# Reading a nanobody interface, one mutant at a time

The target is a RelE/ParE family toxin of a type II toxin-antitoxin system from Phyllobacteriaceae, possibly just one domain of it: MAYRLIFAPLAERDLAEIEAFISVESPLAAQRMILRFEKAAMMLTERPYVGAPVLLPKRRGLRKWTVSPYVIFYRIADEELQIVRILHSARDIHRQLPTE

The starting binder is a 123-residue nanobody: QVQLVESGGGLVQAGGSLRLSCAASESLSSFKEAGWFRQAPGPEREFVATISILSGLGYYRNSVKGRFTISRDNAKNTVYLQMNNMKPEDTAVYYCAASRRYFSTDPERFDYWGQGTQVTVSS

The target's site combines a strand, Arg4 to Phe7, with helical surfaces carrying Glu12 to Glu19 and Gln31 to Glu46. The binder's CDR2 loop lies against the latter stretch, CDR3 reaches the strand and the former, and Lys32 of CDR1 pairs with the target's Glu19. Numbering is sequential along each chain and follows no antibody scheme.

Every structure and every change in binding here is a prediction; nothing is measured.

## 1. F103I and T105N

Problem: Are F103I and T105N, both in CDR3, expected to increase affinity for the target?

Solution: Yes, an increase is expected, and this mutant becomes the running best. The pose shifts. Phe103 packs against the target's Leu5 and Phe7, whereas the smaller Ile103 rests on its Glu38 and Met42. Asn105 keeps threonine's hydrogen bond to the target's Leu5 backbone, adds one to the Tyr3 backbone and touches Arg4. Some CDR2 contacts are lost, and neither mutation can be credited alone.

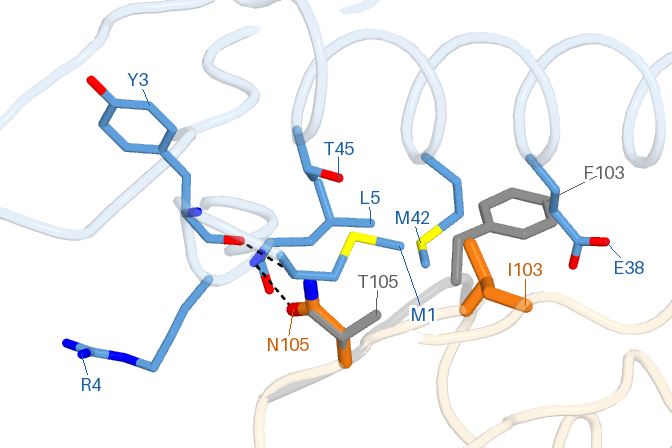
F103I and T105N near the target's Tyr3, Leu5, Glu38 and Met42, with old side chains gray, new ones orange and target residues blue. Dashes in these pictures mark polar contacts in a single prediction; some don't hold up in repeat predictions, and the text doesn't count them.

## 2. Y59E and S104K

Problem: Assess whether Y59E with S104K damages predicted binding.

Solution: It does; predicted binding suffers badly, and no reliable pose emerges. In the running best, Tyr59 of CDR2 covers the target's Lys39 and Met42, while Ser104 of CDR3 hydrogen-bonds to its Leu5 backbone. Glutamate removes the ring and brings negative charge near the target's Glu38, and lysine cannot mimic a short hydroxyl. Either could be responsible.

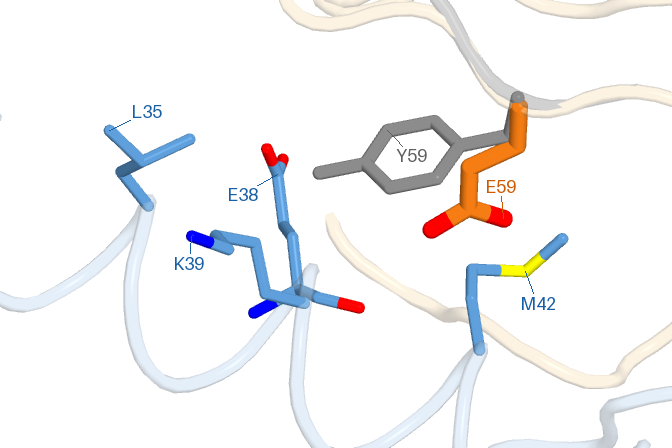
Y59E beside the target's Glu38, Lys39 and Met42.

## 3. G58T and I103F

Problem: Does the G58T, I103F mutant lose affinity in the model?

Solution: Yes, modelled affinity is lost. Neither glycine nor threonine at CDR2 position 58 touches the target steadily. Phe103 reaches the target's Leu5, Phe7, Leu15, Phe37 and Glu38 but leaves Met42. The binder's Tyr59 also parts from the target's Lys39, and its framework Lys65 from Glu46. A mutant can touch more residues at one spot and still fare worse.

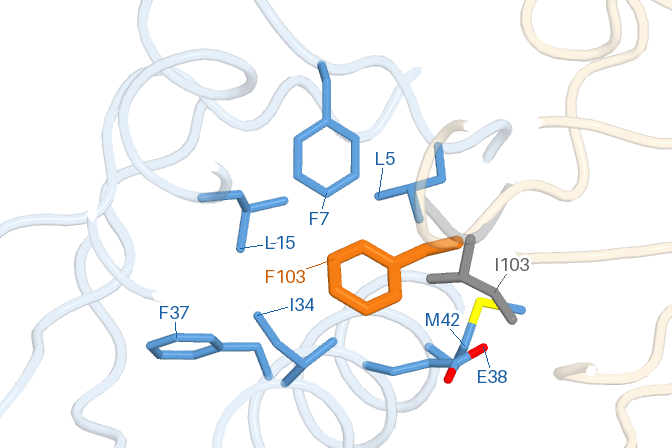
I103F among the target's Leu5, Phe7, Leu15, Phe37 and Met42.

## 4. L57Y and Y102F

Problem: Is the combination of L57Y and Y102F expected to raise affinity?

Solution: Yes, a rise is expected, and both mutations carry forward. Tyr57 in CDR2 lies on the target's Leu35 and Lys39 as leucine does, but with a broader face. Without a hydroxyl, Phe102 in CDR3 gives up the hydrogen bond to the target's Glu19, keeps Leu15 and Ile34, and adds Phe7, Phe37 and Glu38. The binder's Tyr59 also gains a hydrogen bond to the target's Glu38. Better packing may explain the gain.

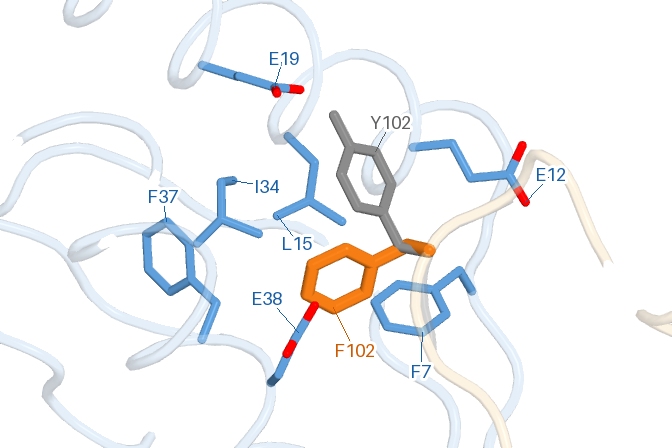
Y102F with the target's Phe7, Leu15, Glu19, Ile34 and Phe37.

## 5. S55K and Y57H

Problem: Assess whether S55K with Y57H, both in CDR2, harms computed binding.

Solution: It does; computed binding suffers. Lys55 still touches the target's Leu35, and His57 its Leu35 and Lys39, so the contacts do not explain the decline. A charged chain and a smaller, more polar ring may simply make poorer cover for a leucine.

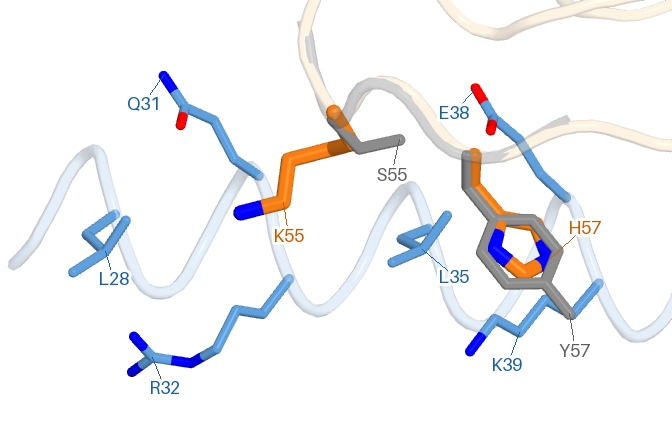
S55K and Y57H near the target's Leu35 and Lys39.

## 6. S52T and Y59K

Problem: Does the S52T, Y59K mutant lose predicted affinity?

Solution: Yes, much predicted affinity is lost, and the binder has no dependable placement. In the running best, Ser52 and Tyr59 of CDR2 both hydrogen-bond to the target's Glu38. Threonine's extra methyl may crowd that arrangement. Lysine could in principle pair with a glutamate, but it lacks the ring and would sit near the target's Lys39.

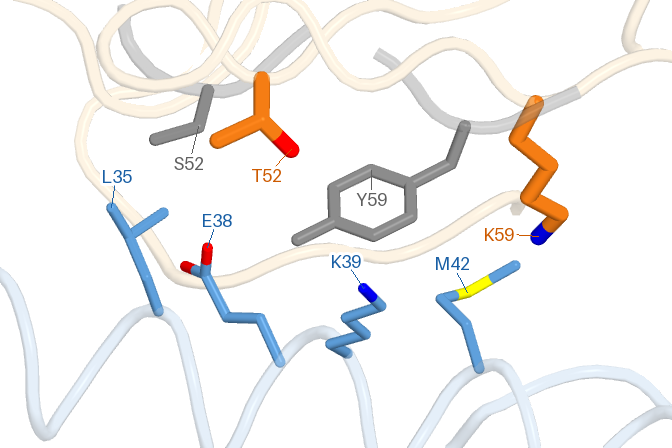
S52T and Y59K around the target's Glu38, Lys39 and Met42.

## 7. S55I and D106K

Problem: Are S55I and D106K expected to strengthen binding?

Solution: No; a large decrease is expected, with no trustworthy pose. Ser55 sits against the target's Leu35, where branched isoleucine may not fit. Asp106 in CDR3 lies on the target's Arg4 and Ile6, so lysine plausibly sets one positive charge against another.

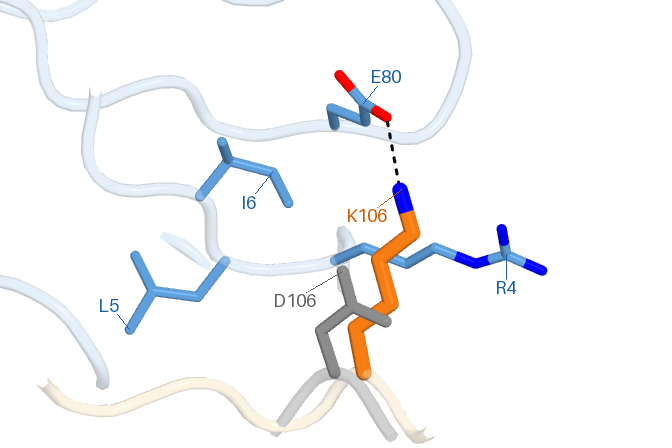
D106K next to the target's Arg4, Ile6 and Glu80.

## 8. S52G and S104K

Problem: Assess whether S52G with S104K damages binding in the model.

Solution: It does; modelled binding suffers severely. Gly52 has no hydroxyl for the target's Glu38 and hardly grazes it. Lys104 leans on the target's Leu5 but loses serine's hydrogen bond to that backbone. The pose shifts, and despite new contacts elsewhere in CDR2, the binder's Tyr59 lets go of the target's Glu38 and Lys39. Packing seems a poor substitute for these hydrogen bonds.

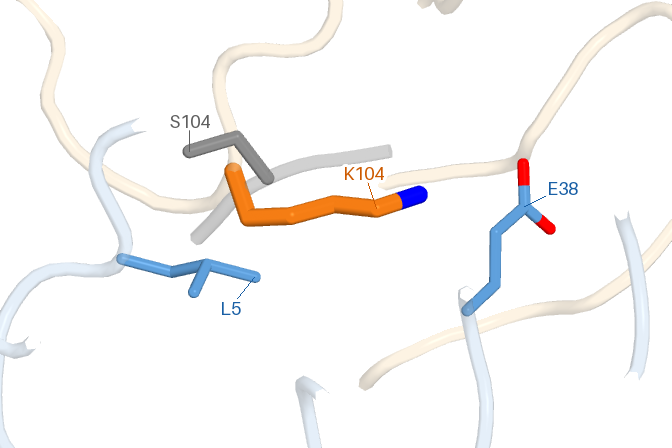
S104K with the target's Leu5 and Glu38.

## 9. I103K and S104L

Problem: Is the I103K, S104L mutant predicted to lose affinity?

Solution: Yes, the predicted loss is large. In a shifted pose, Lys103 leaves the target's Glu38 and Met42 for Ile6, close to the like charge of Arg4. Leu104 takes over the vacated surface and touches the target's Leu5, but its side chain cannot hydrogen-bond to the strand. Repulsion and the missing bond probably both matter.

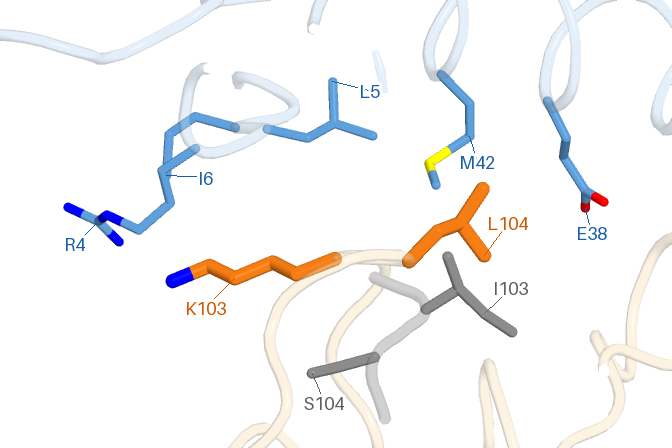
I103K and S104L near the target's Arg4, Leu5, Ile6, Glu38 and Met42, with the old binder laid onto the new pose.

## 10. I103F and N105F

Problem: Is I103F together with N105F expected to increase affinity?

Solution: No; a steep decrease is expected, and the pose becomes uncertain. Phenylalanine cannot reproduce the hydrogen bonds from Asn105's side chain to the target's Tyr3 and Leu5 backbone. Replacing Ile103 as well may overfill the space around the target's Met42.

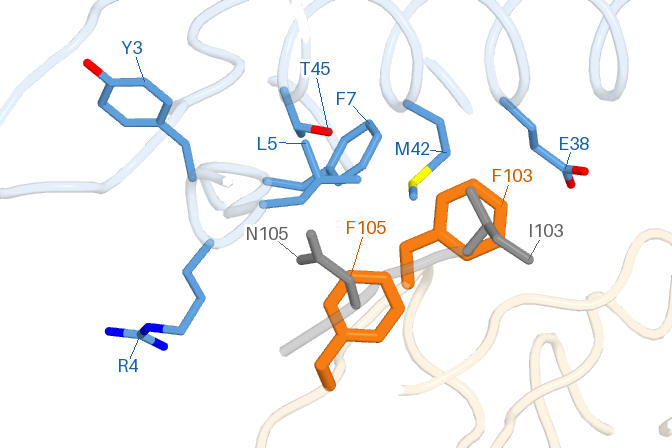
I103F and N105F by the target's Tyr3, Leu5, Phe7 and Met42.

## 11. Y59Q and D106F

Problem: Assess whether Y59Q with D106F weakens predicted binding.

Solution: It does; predicted binding declines. Gln59 keeps the target's Met42 but loses tyrosine's hold on Glu38 and Lys39. Phe106 still packs against the target's Arg4 and Ile6, though without a charge to complement the arginine. The binder's Lys65 also loses its salt bridge to the target's Glu46, and new CDR2 contacts apparently do not compensate.

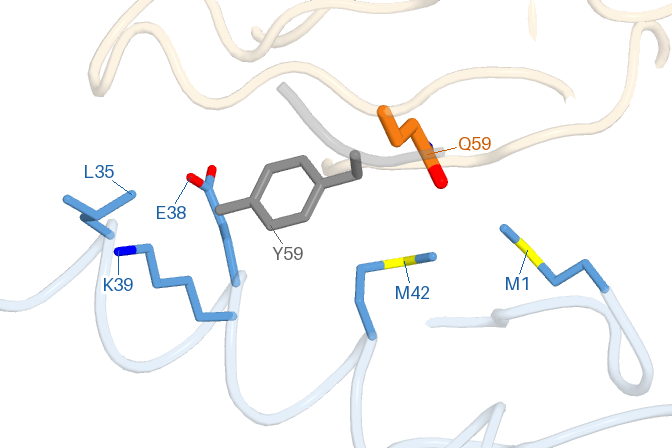
Y59Q alongside the target's Glu38, Lys39 and Met42.

## 12. N105W and R109W

Problem: Does the N105W, R109W mutant lose computed affinity?

Solution: Yes, computed affinity falls sharply, leaving no credible pose. Tryptophan is probably too bulky for Asn105's place along the target's strand. Farther along CDR3, it also removes the charge with which Arg109 pairs with the target's Glu12.

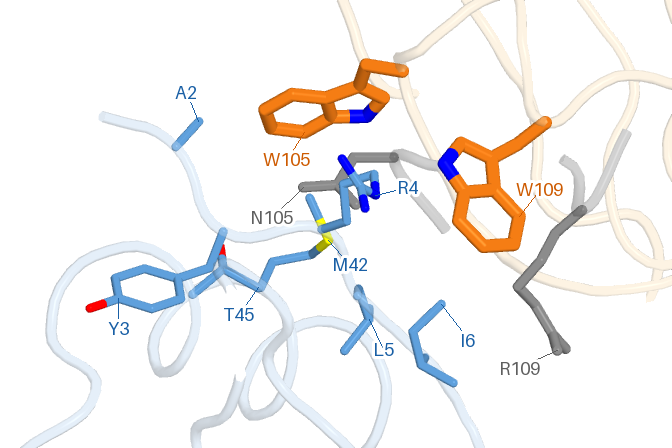
N105W and R109W along the target's Tyr3, Arg4, Leu5 and Ile6.

## 13. L54T and F102Y

Problem: Are L54T and F102Y expected to improve affinity?

Solution: Yes, an improvement is expected, giving a new running best. Thr54 in CDR2 keeps leucine's contact with the target's polar Gln31. Tyr102 regains the hydrogen bond to the target's Glu19 and retains Leu15 and Ile34, while giving up Phe7, Phe37 and Glu38. The binder's Ser52 loses its bond to the target's Glu38. Both directions of the swap at 102 now appear in improved mutants, each with another mutation, so neither ring is shown to be superior.

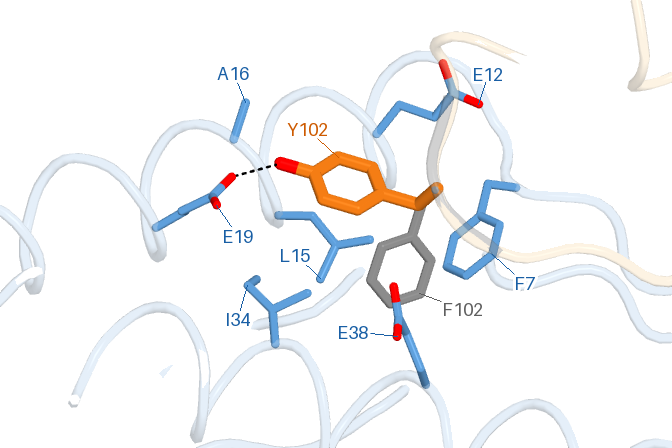
F102Y among the target's Phe7, Leu15, Glu19 and Ile34.

## 14. S55F and I103N

Problem: Assess whether S55F with I103N damages modelled binding.

Solution: It does; modelled binding suffers greatly, with no convincing pose. Phenylalanine may be too large for Ser55's spot beside the target's Leu35. Asparagine resembles Ile103 in size but is polar, and may pack less well against the target's Glu38 side chain.

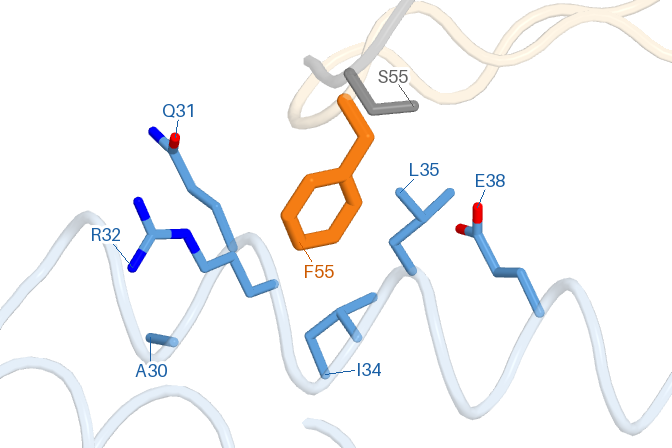
S55F near the target's Gln31, Ile34, Leu35 and Glu38.

## 15. I103H and S104F

Problem: Does the I103H, S104F mutant lose affinity in the prediction?

Solution: Yes, predicted affinity drops heavily, and the binder cannot be placed reliably. Histidine puts a polar ring where Ile103 meets the target's Glu38, and phenylalanine removes the Ser104 hydroxyl that bonds to its Leu5 backbone. Every mutant replacing Ser104 fares far worse, which suggests a need for serine, although none changes it alone.

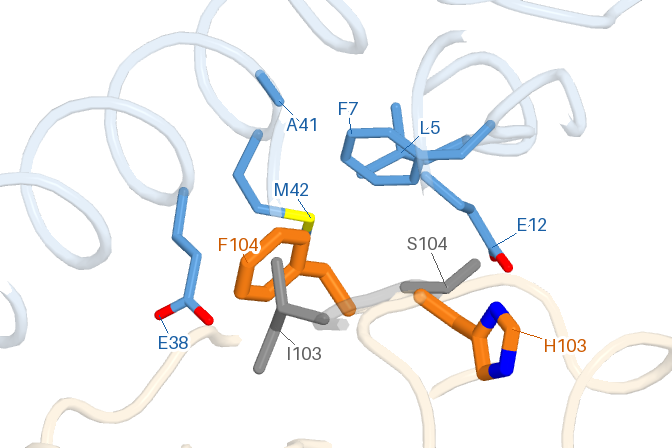
I103H and S104F beside the target's Leu5, Phe7, Glu38 and Met42.

## 16. E33D and N105T

Problem: Is E33D with N105T expected to increase affinity?

Solution: Yes, an increase is expected, and both mutations are kept. CDR1 position 33 makes no steady target contact before or after. Thr105 gives up the target's Tyr3, keeps Leu5 and Met42, and adds a backbone-to-backbone hydrogen bond with Leu5. The binder's Ser52 and Ser55 regain bonds to the target's Glu38, and its Thr54 moves from Gln31 to Ile34. Its Arg109 loses the salt bridge to the target's Glu12, and its Phe47 leaves Met42. Closer strand pairing may help, but an indirect effect of Asp33 cannot be excluded.

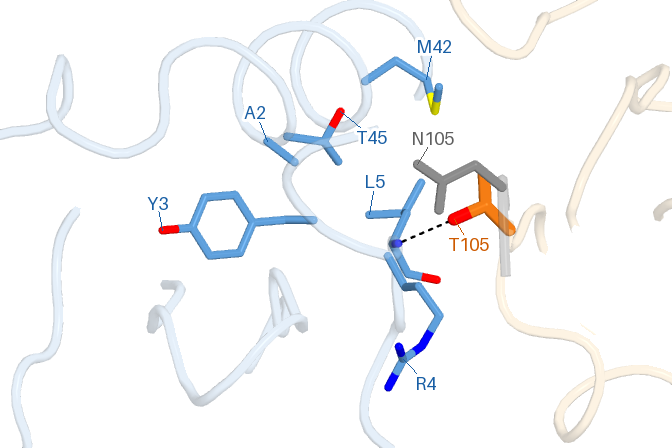
N105T against the target's Tyr3, Leu5 and Met42.

## What the target wants

The overall best design is mutant 16: QVQLVESGGGLVQAGGSLRLSCAASESLSSFKDAGWFRQAPGPEREFVATISITSGYGYYRNSVKGRFTISRDNAKNTVYLQMNNMKPEDTAVYYCAASRRYISTDPERFDYWGQGTQVTVSS

It differs from the start by E33D, L54T, L57Y and F103I, with positions 102 and 105 back at their original residues. It is predicted to bind far better, with a confidently modelled interface.

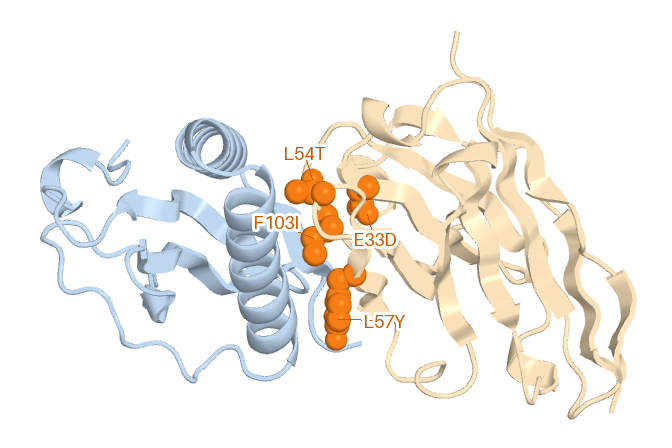
The final complex, with the target pale blue, the binder pale orange and side chains that differ from the start as orange spheres.

Since mutations come in pairs, single-position preferences are inferences. Along the target's strand, the predictions favor small polar residues that bond to the Leu5 backbone: serine at binder position 104, and threonine or asparagine at 105. Asp106 complements the target's Arg4, despite nearby Glu80, and Arg109 bonds to its Phe7 backbone.

Against the helices, they favor hydroxyls around the target's Glu38, supplied by Ser52, Ser55 and Tyr59. The binder's Tyr57 and Tyr59 cover the target's Leu35, Lys39 and Met42, while compact, nonpolar Ile103 fits against its Leu5, Glu38 and Met42. An aromatic ring at 102 covers the target's Leu15 and Ile34; as tyrosine, it joins the binder's Lys32 in engaging Glu19.

The predictions disfavor bulk at binder positions 55, 104 and 105, polar or aromatic replacements for Ile103, loss of the Tyr59 ring or Ser52, and positive charge near the target's Arg4.